Student: The target is UPF0125 protein QT397_22835, from Gammaproteobacteria: MTEEKTISVEVVYALPHEQRLMRLLVSEGTTAREALIRSGIPKEYPEVDPDTAKMGIFAQVLGSKGLPPAESYVLQPGDRVEVYRPLIADPKEARKQRAEKAKRMAEKKKGAEGTSA

The starting antibody Fv, numbered sequentially along each chain, is: VH: EVQLVQSGAEVKKPGASVKVSCKASGYTFTDHDIHWVRQAPGQGLEWIGYIWPKYRLTTYARKFQGRVTMTADTSTSTVYMELSSLRSEDTAVYYCARSSRLSPYGFDYWGQGTLVTVSS VL: DVQVTQSPSSLSASVGDRVTITCRSSQSLLFEEGKYGLSWYLHKPGKAPQLLIYEASKLQSGVPDRFSGSGSGTDFTLTISSLQPEDFATYYCQQGISEFITFGQGTKVEIK

A model of the two together, with the target as the first chain:
Amino acid sequence: MTEEKTISVEVVYALPHEQRLMRLLVSEGTTAREALIRSGIPKEYPEVDPDTAKMGIFAQVLGSKGLPPAESYVLQPGDRVEVYRPLIADPKEARKQRAEKAKRMAEKKKGAEGTSA
Amino acid sequence: EVQLVQSGAEVKKPGASVKVSCKASGYTFTDHDIHWVRQAPGQGLEWIGYIWPKYRLTTYARKFQGRVTMTADTSTSTVYMELSSLRSEDTAVYYCARSSRLSPYGFDYWGQGTLVTVSS
Amino acid sequence: DVQVTQSPSSLSASVGDRVTITCRSSQSLLFEEGKYGLSWYLHKPGKAPQLLIYEASKLQSGVPDRFSGSGSGTDFTLTISSLQPEDFATYYCQQGISEFITFGQGTKVEIK
Repeated sequence: MTEEKTISVEVVYALPHEQRLMRLLVSEGTTAREALIRSGIPKEYPEVDPDTAKMGIFAQVLGSKGLPPAESYVLQPGDRVEVYRPLIADPKEARKQRAEKAKRMAEKKKGAEGTSA
Repeated sequence: EVQLVQSGAEVKKPGASVKVSCKASGYTFTDHDIHWVRQAPGQGLEWIGYIWPKYRLTTYARKFQGRVTMTADTSTSTVYMELSSLRSEDTAVYYCARSSRLSPYGFDYWGQGTLVTVSS
Repeated sequence: DVQVTQSPSSLSASVGDRVTITCRSSQSLLFEEGKYGLSWYLHKPGKAPQLLIYEASKLQSGVPDRFSGSGSGTDFTLTISSLQPEDFATYYCQQGISEFITFGQGTKVEIK
């Protein structure tokens, strides 16, 4: 079964008060992006977008220092995909960015209302 | 209320293809993957594969690779499973099932089943 | 390839009996600390399978509490504490940690 061989990988998303560390068995050739999708983390944490989230392996950011980006990094057995939070430890800066995000979401929602199927 | 409604029974000759539909309602269609599972007479449950409509990601069991194709139409919230080169051992009830999450996969809602009969 | 094997293949029981069915996996089904990717289903002829237990031990909504699941690692058990007339069916375990899903071969529970 040459194309059905699976490897064990982990996906982790760490928050201030909880950590989602999950083990998955995925096919050989699975990318870091695909493993994030298959973990269900984006479903549980809507702020995690598989197409824009920063991810690391071995404490190195994918897409930097010669590493392929998440959509093309092919996982090896035992790899741990580390999903980085999109934002900010500073409470003042976090409040500012939440306000900006809410403003952008309101504008985006207003512009998108005519496109619902 | 989550529902998965499948197309009706089919009778096919060996060598033909069958395309079974599964229309989803009661949830956000693109948020869940859909699996296909069959049961031949006197046999257990056999997994065929899955599709996640949002990303159009598919995985097929090795036994079916090359003979099965799964597609999704987000405008009608419908998943299709097409099985080609049918043989008599493909006679079975085919179910679609929704995963409660991607991994680990567990199937919380099932379609009513579609009997496919392959006879010469 | 993750294989799951059920025991027994069939059993005969009376209403009120305690029934246990085992499922053994070829490798650990641990997916998160303390959580195992094993599900149990009830299946009757002419009906769709019904999810009973997920994550090895969690009772699906709407399922009677006479059903329970236990186990860890590679060894899992479904227990029916007091068998009812509607419980005569075939039961399946299913691993969901691999993207290549597998079901046990089934256990038919028949009226004695």

Tutor: The structures and outcomes here are computed rather than measured, so real binding may differ.

Student: Does the heavy-chain L102I design bind less or more avidly than the starting template?

Tutor: About equally, by prediction. In CDR-H3, Leu102 has no steady target contact, and isoleucine only grazes target Arg20 and Glu44, so reshaping this side chain seems to matter little. The template stays.

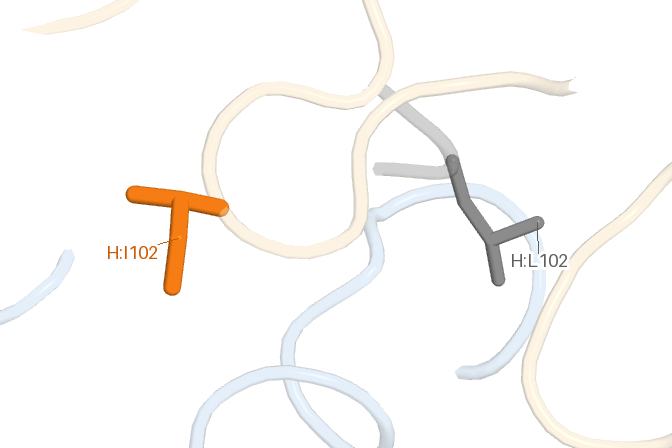
Heavy-chain L102I, with the old side chain gray and the new one orange; target residues, blue in close-ups, are too distant to appear here. Dashes in these pictures mark polar contacts in a single prediction; only those that persist from model to model count as bonds in the text.

Student: Assume heavy-chain W52H/Y105E and light-chain I97G/S98W are introduced. Is binding predicted to drop?

Tutor: Yes, it's predicted to drop sharply. In the template, heavy-chain Trp52 rests on target Ile37, heavy-chain Tyr105 brushes target Arg38, and light-chain Ile97 and Ser98 lie against target Leu25. The new design has no reliable placement. Lost hydrophobic packing may contribute, but no single substitution can be blamed.

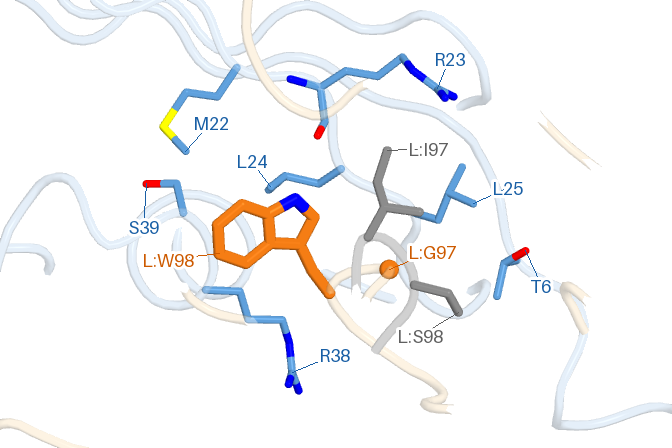
Light-chain I97G/S98W, overlaid on the template's pose near target Arg23, Leu25 and Arg38.

Student: What's the binding verdict on heavy-chain H32D?

Tutor: Unfavorable: much weaker predicted binding. His32 in CDR-H1 only just reaches target Lys43. An aspartate might seem to suit that lysine, but this design cannot be placed with confidence, and the contacts don't explain the loss.

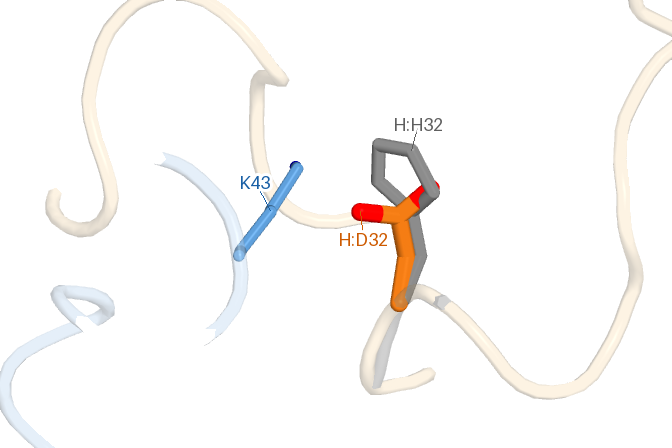
Heavy-chain H32D, overlaid on the template's pose beside target Lys43.

Student: What happens when the binder carries heavy-chain L102I/S103F and light-chain E32Y/S98W?

Tutor: Predicted binding deteriorates greatly. Neither heavy-chain position has a steady contact in the template, whereas light-chain Glu32 forms a salt bridge with target Arg20 and light-chain Ser98 meets target Leu25. Three new aromatic side chains might crowd the interface, though the pose is too uncertain to tell.

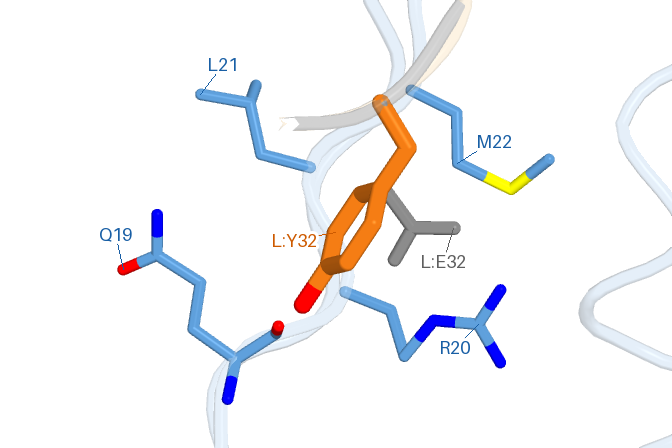
Light-chain E32Y, overlaid on the template's pose near target Gln19 through Met22.

Student: Does heavy-chain Y55F bind less or more avidly than the template?

Tutor: Less avidly, as modelled. Either ring at this CDR-H2 position sits against target Ile37 and Pro50, but the pose shifts. Only a hydroxyl is removed, so it may help position the loop, although no specific contact accounts for the decline.

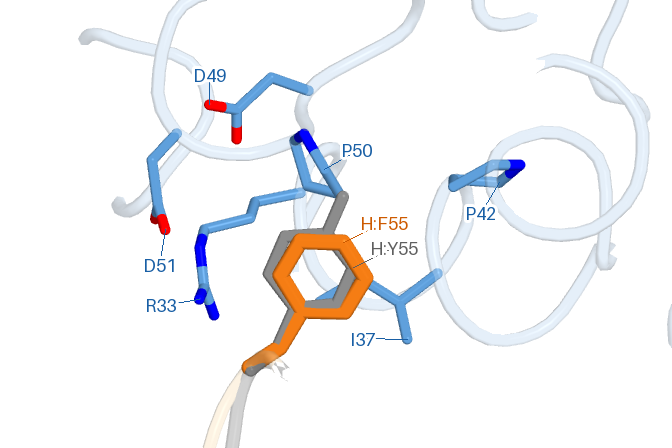
Heavy-chain Y55F, with target residues including Ile37, Pro50 and Asp51.

Student: Suppose we introduce heavy-chain S103I and light-chain Q27V/S98W/F100Q. Is binding predicted to drop?

Tutor: Yes, a large drop is predicted. In the template, heavy-chain Ser103 has no steady partner, light-chain Gln27 skims target Leu25, and light-chain Phe100 lies against target Glu4, Thr6 and Ser27. No dependable pose emerges. Losing that ring may hurt, as may crowding target Leu25 with light-chain Trp98, but neither effect is isolated.

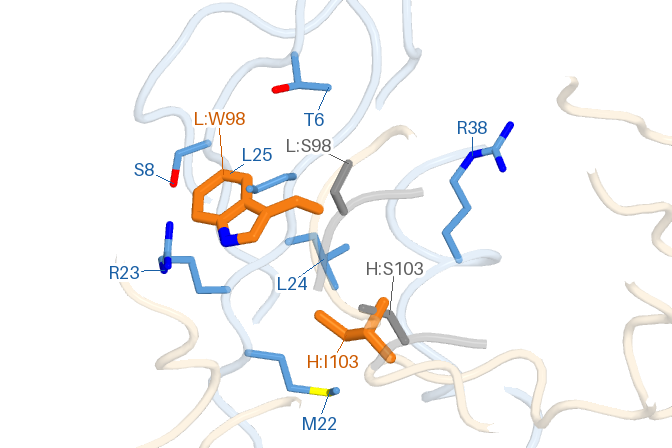
Light-chain S98W and heavy-chain S103I, overlaid on the template's pose near target Met22, Leu25 and Arg38.

Student: What's the verdict on heavy-chain P104I with light-chain L30R/E32N/E99S?

Tutor: Unfavorable: far weaker computed binding, with no trustworthy pose. Heavy-chain Pro104 has no steady contact in the template. Light-chain Leu30 and Glu32 engage target Arg23 and Arg20 respectively, while light-chain Glu99 hydrogen-bonds to the backbone of target Leu25 and Ser27 and leans on Arg38. Removing two acids and adding an arginine plausibly suits this arginine-rich surface poorly.

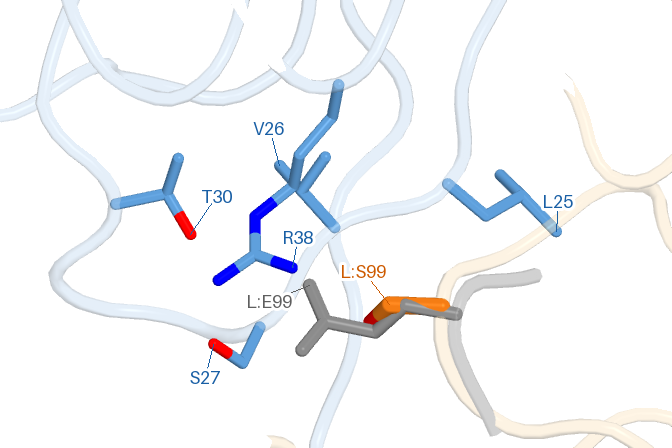
Light-chain E99S, overlaid on the template's pose near target Leu25, Ser27 and Arg38.

Student: What happens with heavy-chain H32W/R101Y and light-chain F31E/E32Y?

Tutor: Binding is expected to deteriorate severely. Both heavy-chain residues originally graze target Lys43. Light-chain Phe31 covers target Met22 and pairs backbones with target Arg23, while light-chain Glu32 bridges to target Arg20. Putting a charge against methionine could be costly, but the new contacts cannot be established.

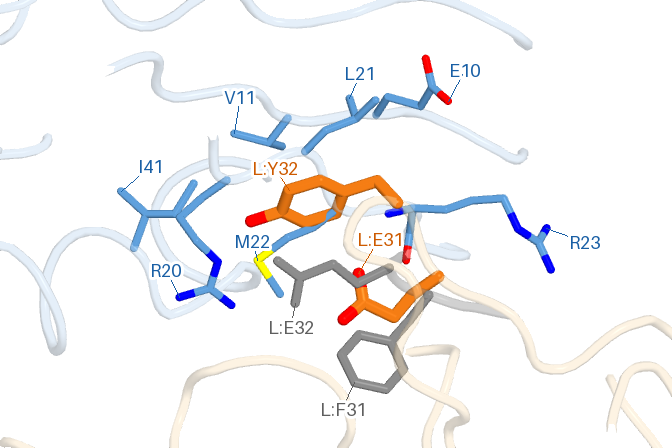
Light-chain F31E/E32Y, overlaid on the template's pose near target Arg20, Met22 and Arg23.

Student: Does light-chain I97L bind less or more avidly?

Tutor: More avidly, according to the prediction. Ile97 in CDR-L3 packs against target Leu25 and shares a backbone hydrogen bond with it. Leucine gives up that bond but reaches both target Arg23 and Leu25, perhaps because branching farther from the backbone fits better. Heavy-chain Leu57 and Thr59 also gain contacts with target Arg38. This design becomes the template.

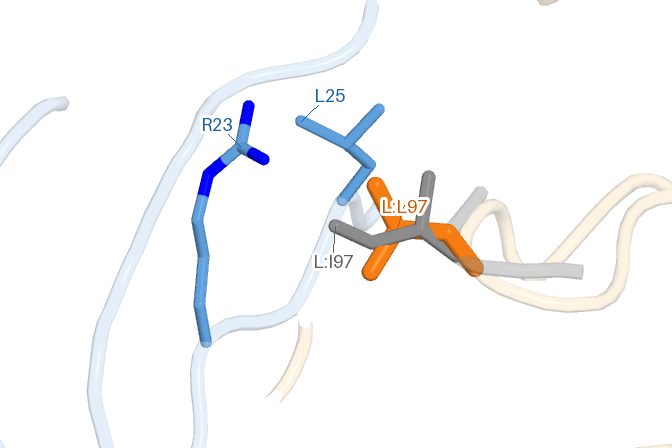
Light-chain I97L, with target Arg23 and Leu25.

Student: Assume light-chain E32D is added. Is binding predicted to drop?

Tutor: No, it's predicted to stay about level. Glu32 in CDR-L1 bridges to target Arg20 and now touches Met22, whereas the shorter aspartate rests on target Leu21. Either the bridge is dispensable or new contacts compensate, such as a salt bridge from heavy-chain Arg101 to target Glu107. The substitution isn't kept.

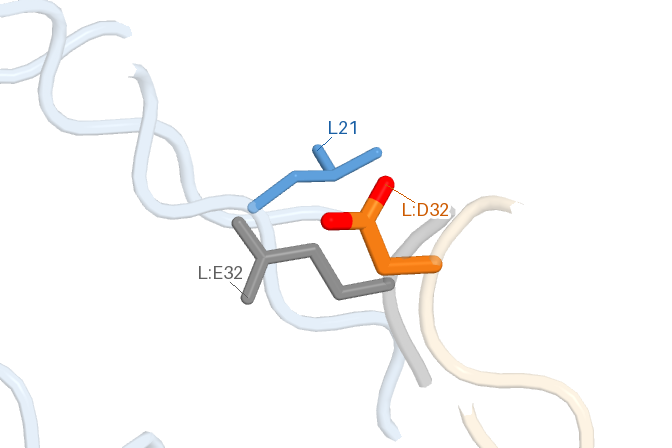
Light-chain E32D, with target Leu21.

Student: And the verdict on light-chain E32Y alone?

Tutor: Unfavorable: weaker predicted binding. Tyrosine also trades target Arg20 and Met22 for Leu21, and heavy-chain Arg62 loses its packing against target Glu4. Since aspartate gives up the same salt bridge without penalty, the ring's bulk is a likelier cause.

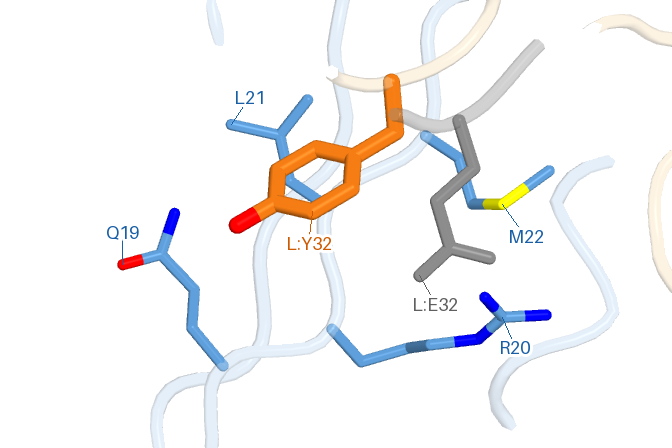
Light-chain E32Y, with target Gln19, Arg20, Leu21 and Met22.

Student: What happens when the binder carries heavy-chain T59Y?

Tutor: Modelled binding deteriorates. Thr59 in CDR-H2 hydrogen-bonds to target Arg38, while tyrosine merely brushes target Ser27 and Glu34. That arginine also loses heavy-chain Tyr50 and Leu57, turning to heavy-chain Ser103 and light-chain Ser98. The larger side chain apparently disturbs a better arrangement around it.

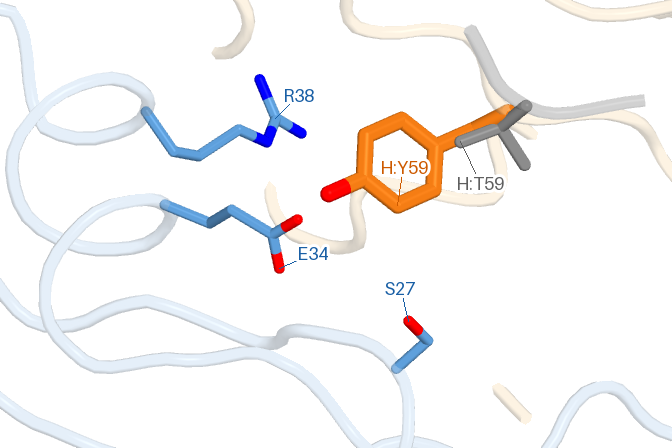
Heavy-chain T59Y, with target Ser27, Glu34 and Arg38.

Student: Does heavy-chain H32D/W52Y with light-chain L30E/E32S bind less or more avidly?

Tutor: More avidly, as computed, and the pose shifts. Heavy-chain Asp32 forms a salt bridge with target Lys43, where histidine has no steady contact. Heavy-chain Tyr52 keeps tryptophan's packing on target Ile37 but not on Lys43. Light-chain Glu30 retains the backbone hydrogen bond to target Arg23, and light-chain Ser32 exchanges target Arg20 and Met22 for a hydrogen bond to the Leu21 backbone.

Heavy-chain H32D alone fares very badly in the starting design, so its effect seems to depend on context. Perhaps the smaller ring at heavy-chain 52 frees the lysine, but no substitution earns individual credit. All four join the template.

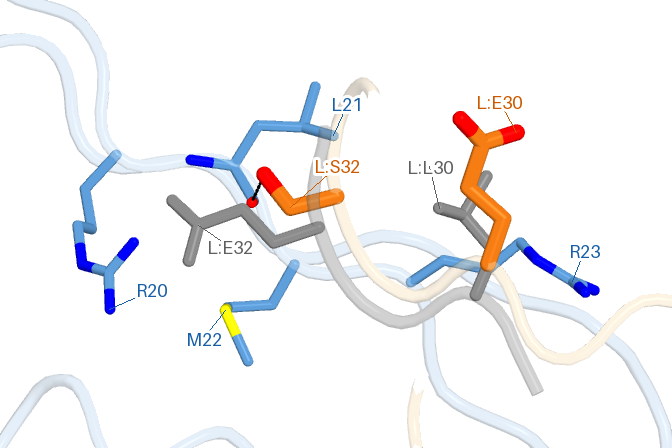
Light-chain L30E/E32S, with target Arg20 through Arg23.

Student: Suppose heavy-chain T58I/L102S/S103G and light-chain E99D are introduced. Is binding predicted to drop?

Tutor: No, it's predicted to hold roughly steady, despite a shifted pose. Heavy-chain position 58 still lacks a steady contact. Heavy-chain Ser102 loosens leucine's packing on target Gly40, while heavy-chain Gly103 gains a backbone hydrogen bond with target Ser39. Light-chain Asp99 preserves glutamate's current salt bridge to target Arg38 and its bonds to the Leu25 and Ser27 backbone, which may explain the tolerance. The template stays.

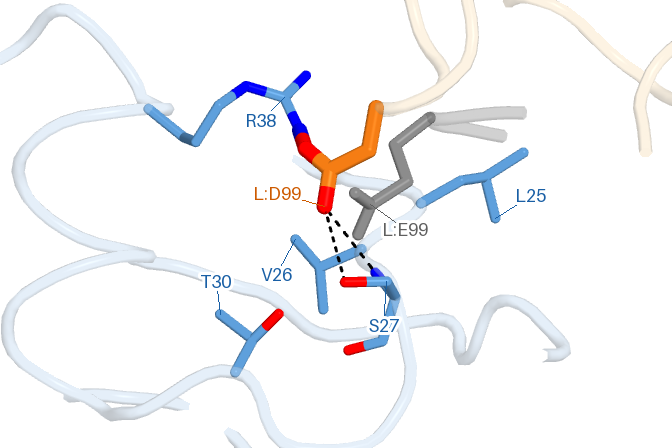
Light-chain E99D, with target Leu25, Val26, Ser27 and Arg38.

Student: What's the verdict on heavy-chain Y105N?

Tutor: Indifferent: no real change in predicted binding. Both tyrosine and asparagine only skim target Arg38, suggesting that this CDR-H3 ring contributes little. The substitution isn't carried forward.

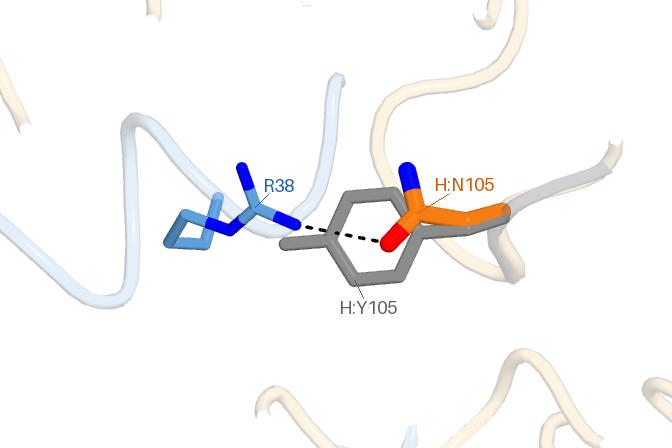
Heavy-chain Y105N, with target Arg38.

Student: Which design is best overall?

Tutor: The one with heavy-chain H32D/W52Y and light-chain L30E/E32S/I97L. It has a confidently modelled interface and is predicted to bind far better than the start.

Its sequence is: VH: EVQLVQSGAEVKKPGASVKVSCKASGYTFTDDDIHWVRQAPGQGLEWIGYIYPKYRLTTYARKFQGRVTMTADTSTSTVYMELSSLRSEDTAVYYCARSSRLSPYGFDYWGQGTLVTVSS VL: DVQVTQSPSSLSASVGDRVTITCRSSQSLEFSEGKYGLSWYLHKPGKAPQLLIYEASKLQSGVPDRFSGSGSGTDFTLTISSLQPEDFATYYCQQGLSEFITFGQGTKVEIK

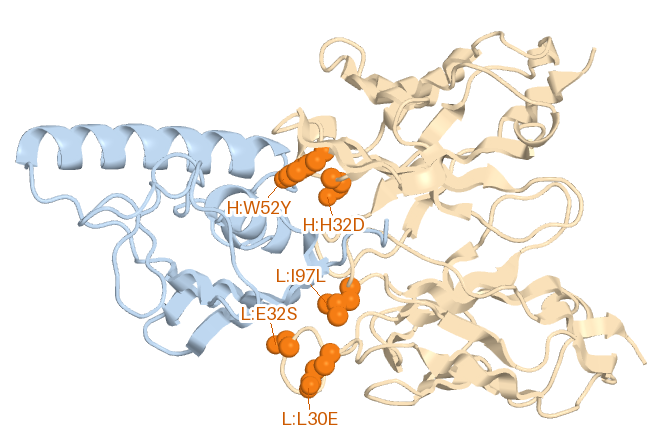
The whole final complex, with the target pale blue, the binder pale orange and side chains that differ from the start as orange spheres.

Student: So what does this target want from a binder?

Tutor: The predictions favor light-chain loops that hydrogen-bond along the target strand from Leu21 to Ser27 and cover its side chains. That means light-chain Phe31 on target Met22, light-chain Leu97 across target Arg23 and Leu25, and light-chain Phe100 against target Thr6 and Ser27, with a small polar residue at light-chain 32.

On the target's helical side, they favor surrounding Arg38 with an acid at light-chain 99 and hydrogen bonds from heavy-chain Tyr50 and Thr59. Heavy-chain Tyr52, Tyr55 and Leu57 cover target Ile37, and heavy-chain Asp32 pairs with target Lys43, though it is favored only alongside other substitutions.

They disfavor tyrosine at light-chain 32 or heavy-chain 59, and removing the hydroxyl of heavy-chain Tyr55. Light-chain Trp98 is suspect, but appears only in combinations. Heavy-chain 102 and 105 seem more forgiving.